Substitutions in a minibinder against the ATP synthase epsilon chain

The target was the ATP synthase epsilon chain from Mycoplasmatota: MKTINLVITTPIKEVYNGQVEIVTLKTANGFIGLQANHAPFFSNIEPGKLEINSEKSKNYEKYLVGSGLIYCNGSEINILTDDILLYDEIDIERAKKDRELALELLKQGNRIGPDMAKVELKLKKAISKIDAYNEIHK

The starting minibinder was: GELKRLLKDMRIMGRYIKRLLKRLKRRKKRQEKKGFKLDEAKKRVERAEKMREDYIKEAQKVIKEMRKTDPDARKVSDQDVKDILEDR

Predicted complex (target, then binder):
């Protein structure tokens, strides 16, 4: 099987560096799969699941990403993010609090000024964490 | 349209890369003071800078191709692309 080098980096650490068969993640245009020899590709990451390989693979890994950037040049896939977790690392109580705060801020939008896009992103991130937590806990 | 969406995505991307580079460089500076793991901090900054450079080049190519069919794309210079993606 063809593989491609995947590097996932945060400001604090390198989260992943290795050969993978496929990476699946969410962009503005939906979930996409990136493999070896994919055409050059650059995008923002939407909050959601990031999968390395498939559930059938020995090297399957699953992350939740909140935001970030992805670039693929056919030889390497680079992901830069400041918001990535393993599903087991999700702090469900914090995610619920983040959702409540974001919902309250959206109700009060005019008081906070025009930056509703940031609040909506925080809500999407919180919802994605809650959904991911519920997925693995039933 | 397509040009408008691309410009919006470029603006969002530029802000994100600038913010991320600021955080990466701050982390690198702190590690320089503590005297360890500097090689990894340097690699992270270099990777982010290269990604920005590569995206500028790819966006310029896409907009050049769009100029063949979209007159408004002719109003977007190579420097405009660089300015947007550097968040200037």
């Amino acid at each position: 099987m063809k593989t491609i080098n995947l590097v996932i980096t945060t400001p604090i650490k390198e989260v992943y560096n290795g050969q993978v068969e496929i990476v699946t993640l969410k962009t503005a245009n939906g979930f996409i799969g990136l493999q070896a020899n994919h055409a050059p590709f650059f995008s923002n990451i939407e909050p959601g699941k990031l999968e390395i390989n498939s559930e059938k693979s020995k090297n399957y890994e699953k992350y939740l990403v909140g935001s970030g950037l992805i670039y693929c040049n056919g030889s390497e896939i680079n992901i830069l993010t400041d918001d990535i977790l393993l599903y087991d690392e999700i702090d469900i109580e914090r995610a619920k609090k983040d959702r409540e705060l974001a919902l309250e801020l959206l109700k009060q939008g005019n008081r906070i000024g025009p930056d509703m896009a940031k609040v909506e992103l925080k809500l999407k991130k919180a919802i994605s964490k809650i959904d991911a937590y519920n997925e693995i806990h039933k | 349209g397509e040009l408008k969406r691309l410009l919006k995505d470029m603006r969002i991307m530029g802000r994100y890369i600038k913010r991320l580079l600021k955080r990466l460089k701050r982390r690198k500076k702190r590690q320089e003071k503590k005297g360890f793991k500097l090689d990894e901090a340097k690699k992270r900054v270099e990777r982010a800078e290269k990604m920005r450079e590569d995206y500028i080049k790819e966006a310029q190519k896409v907009i050049k191709e769009m100029r063949k069919t979209d007159p408004d794309a002719r109003k977007v210079s190579d420097q405009d692309v660089k300015d947007i993606l550097e968040d200037r």

All structures and binding outcomes here were predicted, with no affinity measurements behind them.

The first candidate carried R44H in the binder's second helix, where arginine lay against target T9 and K13 and hydrogen-bonded to the backbone of target I12. Predicted binding was essentially unchanged, and the starting design was retained. Histidine touched only target I12, but binder D9 gained a hydrogen bond to target N44, which may have compensated.

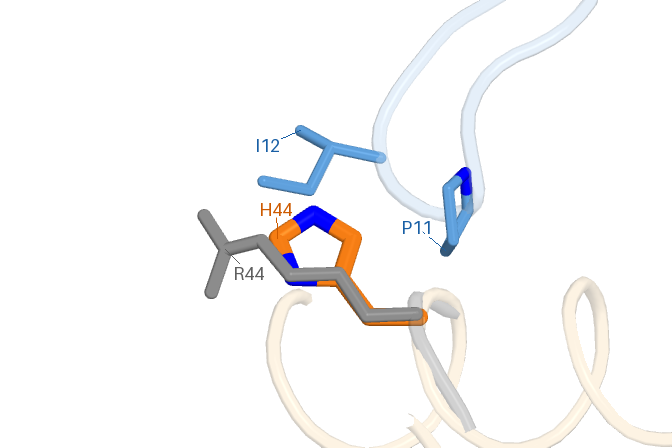
R44H beside target P11 and I12, with the old binder overlaid on the new pose, the old side chain gray, the new one orange and target residues blue. Here and below, any dashes link polar atoms that lie close in one sampled model; the text follows the consensus of the predictions, so the two can differ.

D9A, in the first helix, trimmed an aspartate that only grazed target N44. Predicted binding was reduced, and the binder could not be placed reliably. So marginal a contact does not readily explain the loss.

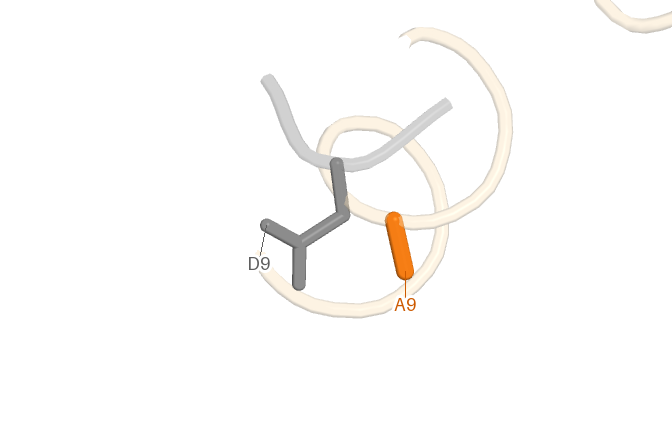
D9A, with no target residue near enough to be drawn.

M13L replaced a first-helix methionine resting on target F42, S43 and L69. The result was a predicted loss, with no dependable model of the complex. Leucine's shorter, branched side chain may have lacked the reach to span this patch.

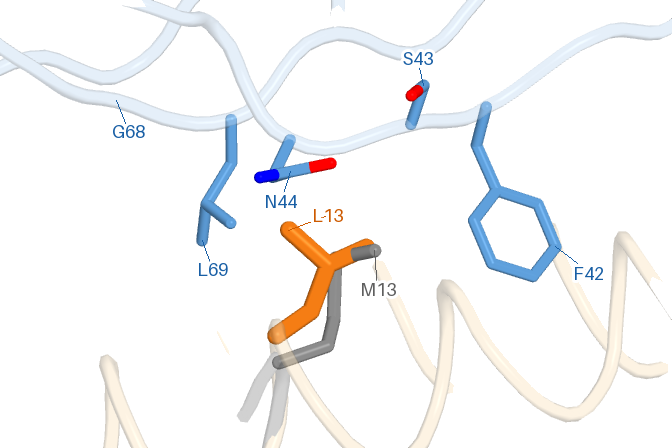
M13L among target F42, S43, N44, G68 and L69.

R23K exchanged a first-helix arginine that lay against target D82 and formed a salt bridge with it. A large predicted gain made this the best design so far. Lysine kept the bridge and packed against target P11, while binder I17 picked up target L80. The slimmer cation probably fitted better between the two target loops.

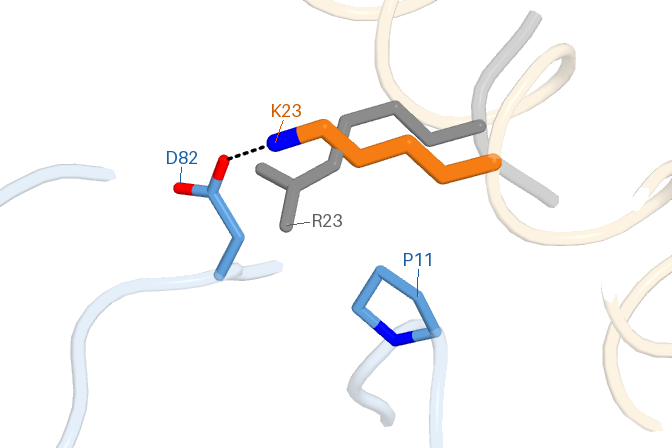
R23K with target P11 and D82.

E58D shortened a second-helix glutamate that brushed target P40. Predicted binding fell sharply, so glutamate stayed. Aspartate kept the charge and touched target Y71 instead, a change that leaves the size of the loss unexplained.

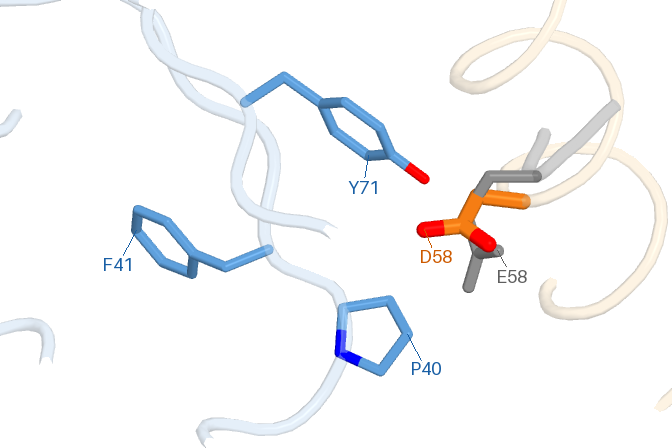
E58D near target P40, F41 and Y71.

I17F put an aromatic ring in the first helix, where isoleucine contacted target L69 and L80. Predicted binding improved, and the substitution was carried forward. Phenylalanine met the same leucines, perhaps covering their nonpolar surface more fully, and binder R27 came against target P11.

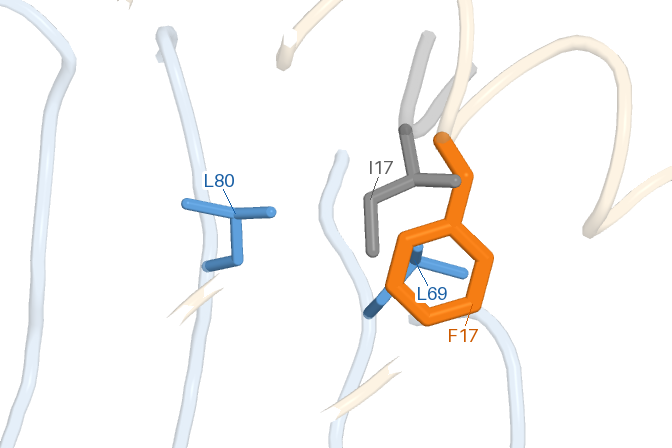
I17F facing target L69 and L80.

M13K introduced a charge where methionine now touched target S43 and L69. This brought a predicted gain and was kept. Lysine preserved both contacts and reached target N44, forming a hydrogen bond. Unlike leucine, it is long and unbranched, which probably let it mimic methionine while offering a polar tip.

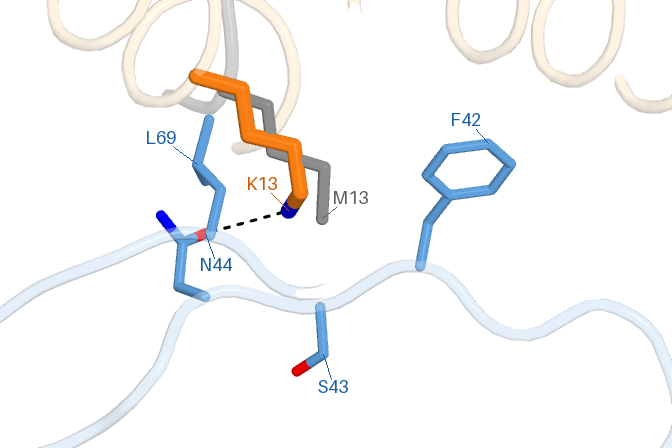
M13K alongside target F42, S43, N44 and L69.

The next candidate combined D9L/Y16E in the first helix. Binder D9 skimmed target N44, while Y16 covered target S67, G68 and L69 and hydrogen-bonded to S67, D82 and the G68 backbone. Together they improved predicted binding and entered the best design so far. Binder L9 had no consistent partner, E16 touched target L69, and binder K13 lost target N44. Further along, binder L20 traded target P11 for T81, and binder K23 and L24 gained packing against target D82 and L80, respectively. The helix may have settled more favorably, but neither substitution could be credited alone.

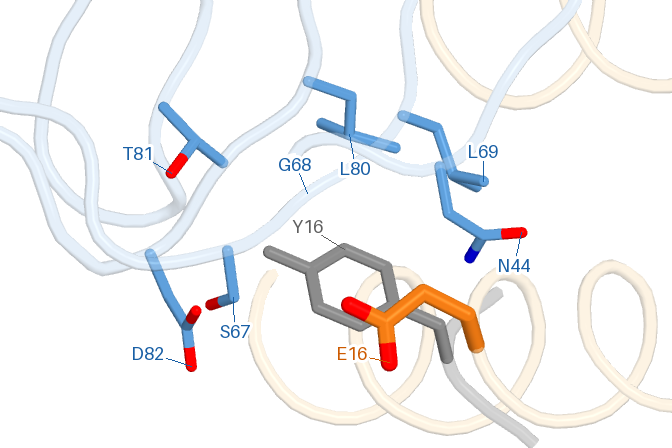
Y16E with target S67, G68, L69 and D82 among the surrounding residues.

L20N placed an amide in the first helix, where leucine sat against target L69, L80, T81 and D82. The predicted loss was large, and no trustworthy pose emerged. Asparagine probably gave up hydrophobic packing while burying a polar group beside the target's leucines.

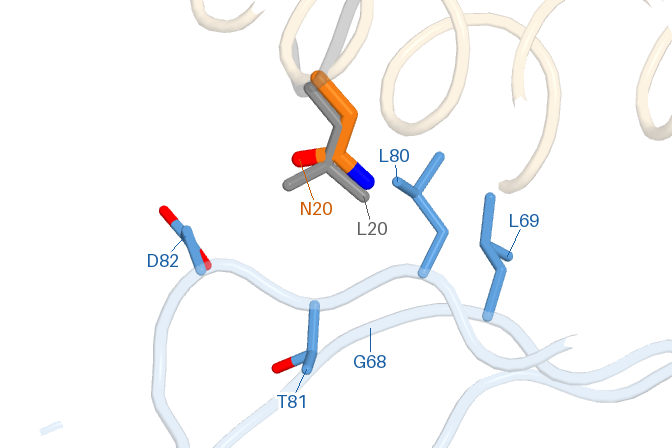
L20N overlaid on the earlier pose, near target L69, L80, T81 and D82.

Q31F/E58K altered both helices, at a glutamine that lightly touched target I12 and the glutamate at the edge of target P40. Predicted binding was greatly reduced, and the binder's placement became uncertain. Given E58D, the charge reversal was a plausible cause, although the phenylalanine could also have been responsible.

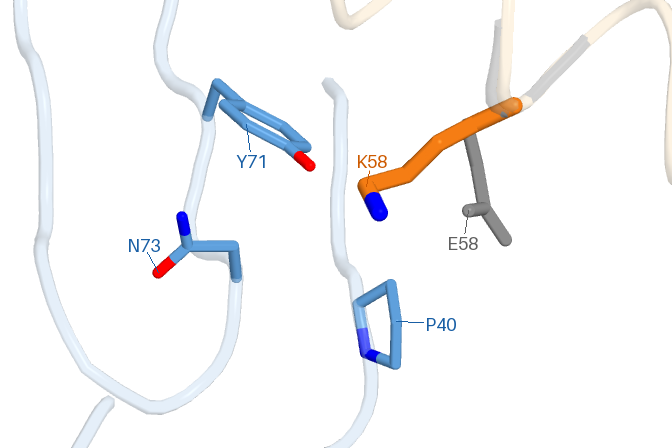
E58K overlaid on the earlier pose, beside target P40, Y71 and N73.

L24Y/R27M changed first-helix residues that both contacted target P11, with leucine also reaching target L80 and arginine target I12. Predicted binding stayed about level, and the pair was not adopted. Both replacements kept those contacts. Tyrosine added packing against target T9 and T10 and hydrogen bonding to T9, which may have done little more than repay the cost of displacing water.

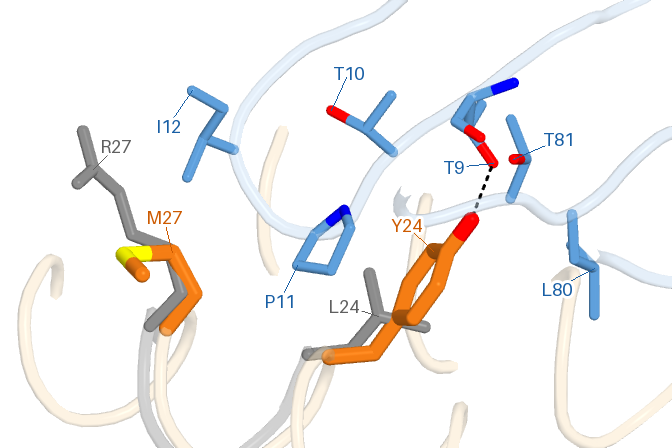
L24Y/R27M with target T9, T10, P11, I12 and L80.

F17K swapped the ring lying over target L69 and L80 for lysine. A large predicted loss followed, with no reliable bound arrangement. As isoleucine and phenylalanine were both accommodated, the likely problem was a charge on this hydrophobic surface.

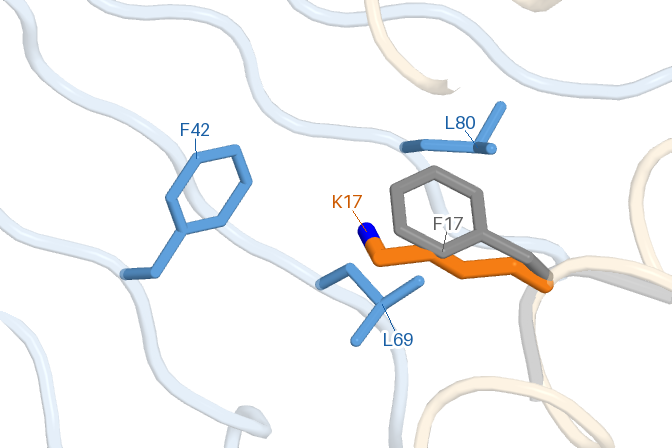
F17K overlaid on the earlier pose, facing target F42, L69 and L80.

I12Y/M51F introduced two aromatics. Binder I12, in the first helix, scarcely reached target N44, whereas M51, in the second, nestled among target F42, L69, I70, Y71, N78 and L80. Predicted binding dropped steeply. The binder shifted, with Y12 meeting target K118 and F51 losing target F42 and I70 while gaining I79. Binder L20 also lost target L80, and the salt bridge from binder R19 to target D82 disappeared. A rigid ring may have fitted poorly where methionine could flex, though the two substitutions were not separated.

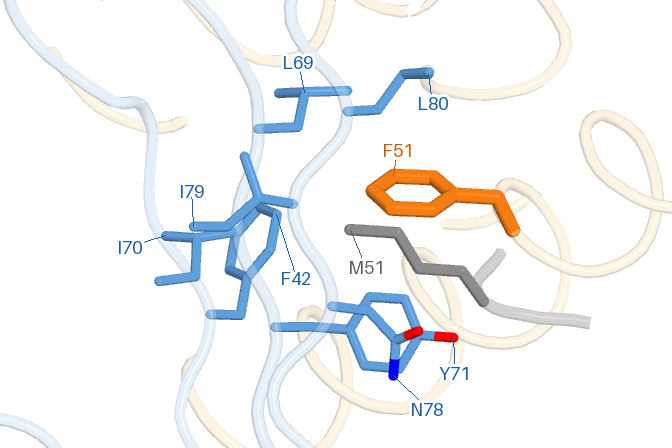
M51F among target F42, L69, I70, Y71, N78, I79 and L80.

R44Y replaced the arginine that lay along target T9 and K13 and now hydrogen-bonded to the backbone of target P11 and I12. It gave a large predicted loss and no well-defined complex. Since histidine had been tolerated in an earlier background, tyrosine's larger ring seemed a likelier cause than the missing arginine alone.

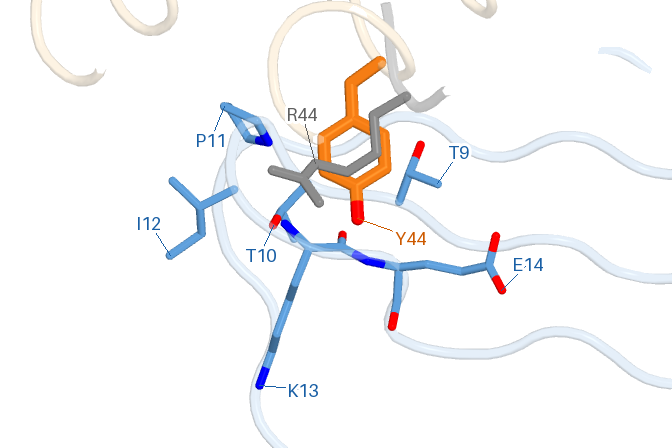
R44Y beside target residues T9 through E14.

In R27Y/Y55V, the arginine had contacted target P11 and I12, and the second-helix tyrosine target F42. There was no appreciable change in predicted binding, so the best design so far stood. Binder Y27 kept the same partners, and V55 touched target F42 and Y71. Both sites appeared able to pack with quite different side chains.

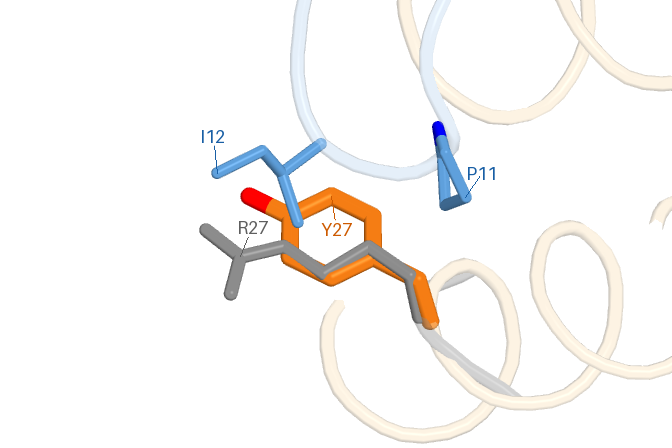
R27Y next to target P11 and I12.

L20W enlarged the leucine seated on target L69, L80, T81 and D82. Predicted binding was much reduced. Tryptophan kept those partners and added target P11, but binder K13, K23 and L24 lost their packing against target S43, D82 and L80, respectively. Its bulk probably propped the helix away, suggesting, with L20N, that both size and hydrophobicity mattered here.

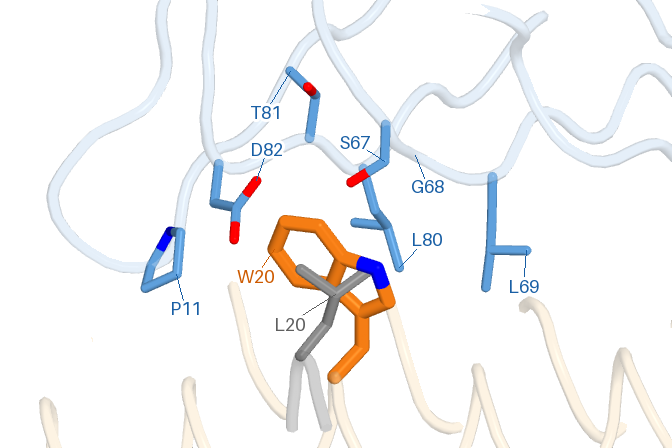
L20W with target P11, L69, L80, T81 and D82.

K13M/R27Y replaced the lysine then touching target F42, S43 and L69 and the arginine on target P11 and I12. The pair produced a predicted gain and was kept. Methionine held lysine's contacts and added target N44, while tyrosine touched only target I12. Binder L6, L9 and I12 came against target F42, S43 and N44, respectively, although binder R44 and A48 lost some contacts. Closer seating of the first helix's early turns may explain the gain, but neither substitution was tested alone.

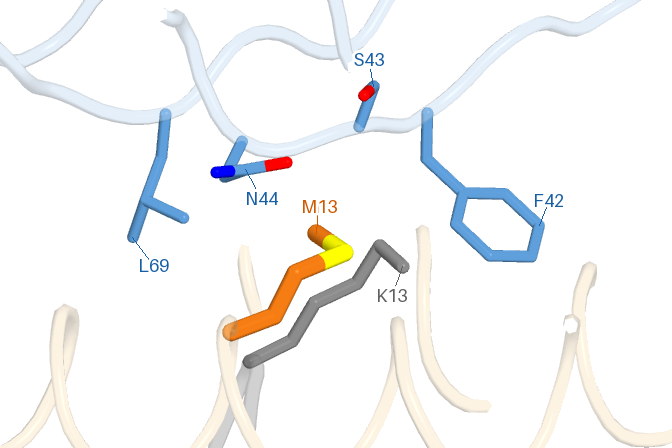
K13M facing target F42, S43, N44 and L69.

K37D/Y55V paired a charge reversal in a binder loop that had no persistent target contact with replacement of the tyrosine now on target F42 and Y71. Predicted binding was effectively the same, and neither was retained. Binder D37 found no steady partner, valine kept both aromatic neighbors, and binder R44 gained contacts with target T9, P11 and I12. A small hydrophobic side chain again seemed sufficient at position 55.

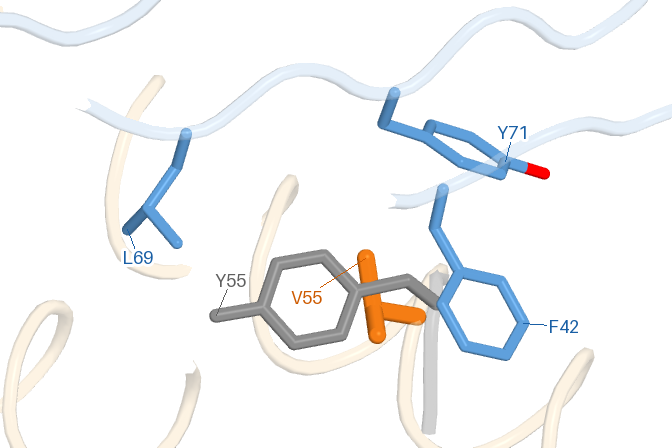
Y55V near target F42, L69 and Y71.

The best design overall carried D9L/Y16E/I17F/R23K/R27Y, with a confidently modelled interface and a large predicted gain over the start: GELKRLLKLMRIMGREFKRLLKKLKRYKKRQEKKGFKLDEAKKRVERAEKMREDYIKEAQKVIKEMRKTDPDARKVSDQDVKDILEDR

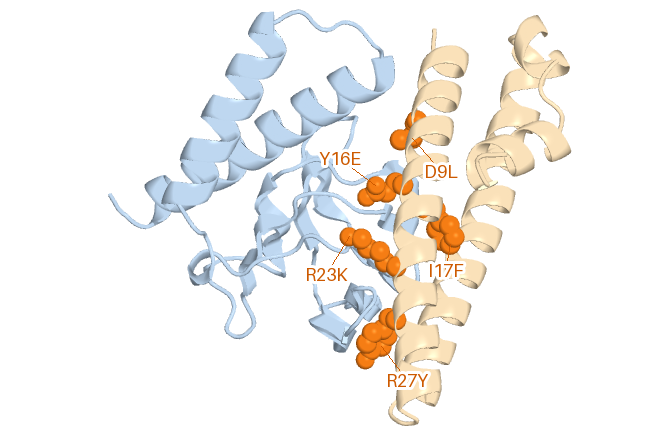
The whole final complex, with the target pale blue, the binder pale orange and side chains that differ from the start as orange spheres.

The predictions favor a binder that covers the target's strand surface around F42, L69, Y71 and L80 with well-fitted hydrophobic side chains: phenylalanine at binder position 17, leucine at 20 and probably a flexible methionine at 51. Position 13 suits a long, unbranched residue, methionine or lysine depending on its neighbors. Around this core, they favor lysine at 23 to pair with target D82, arginine or possibly histidine at 44 against the target's P11–I12 loop, and glutamate at 58. Binder L9 and E16 are supported only as a pair, while positions 24, 27 and 55 appear more permissive.

They disfavor charge at binder position 17, a polar or oversized residue at 20, leucine at 13, alanine at 9, tyrosine at 44 and aspartate at 58, as well as the pairs I12Y/M51F and Q31F/E58K. Extra contacts from a single side chain did not ensure a predicted gain; it seemed to matter more that the rest of the helix stayed seated.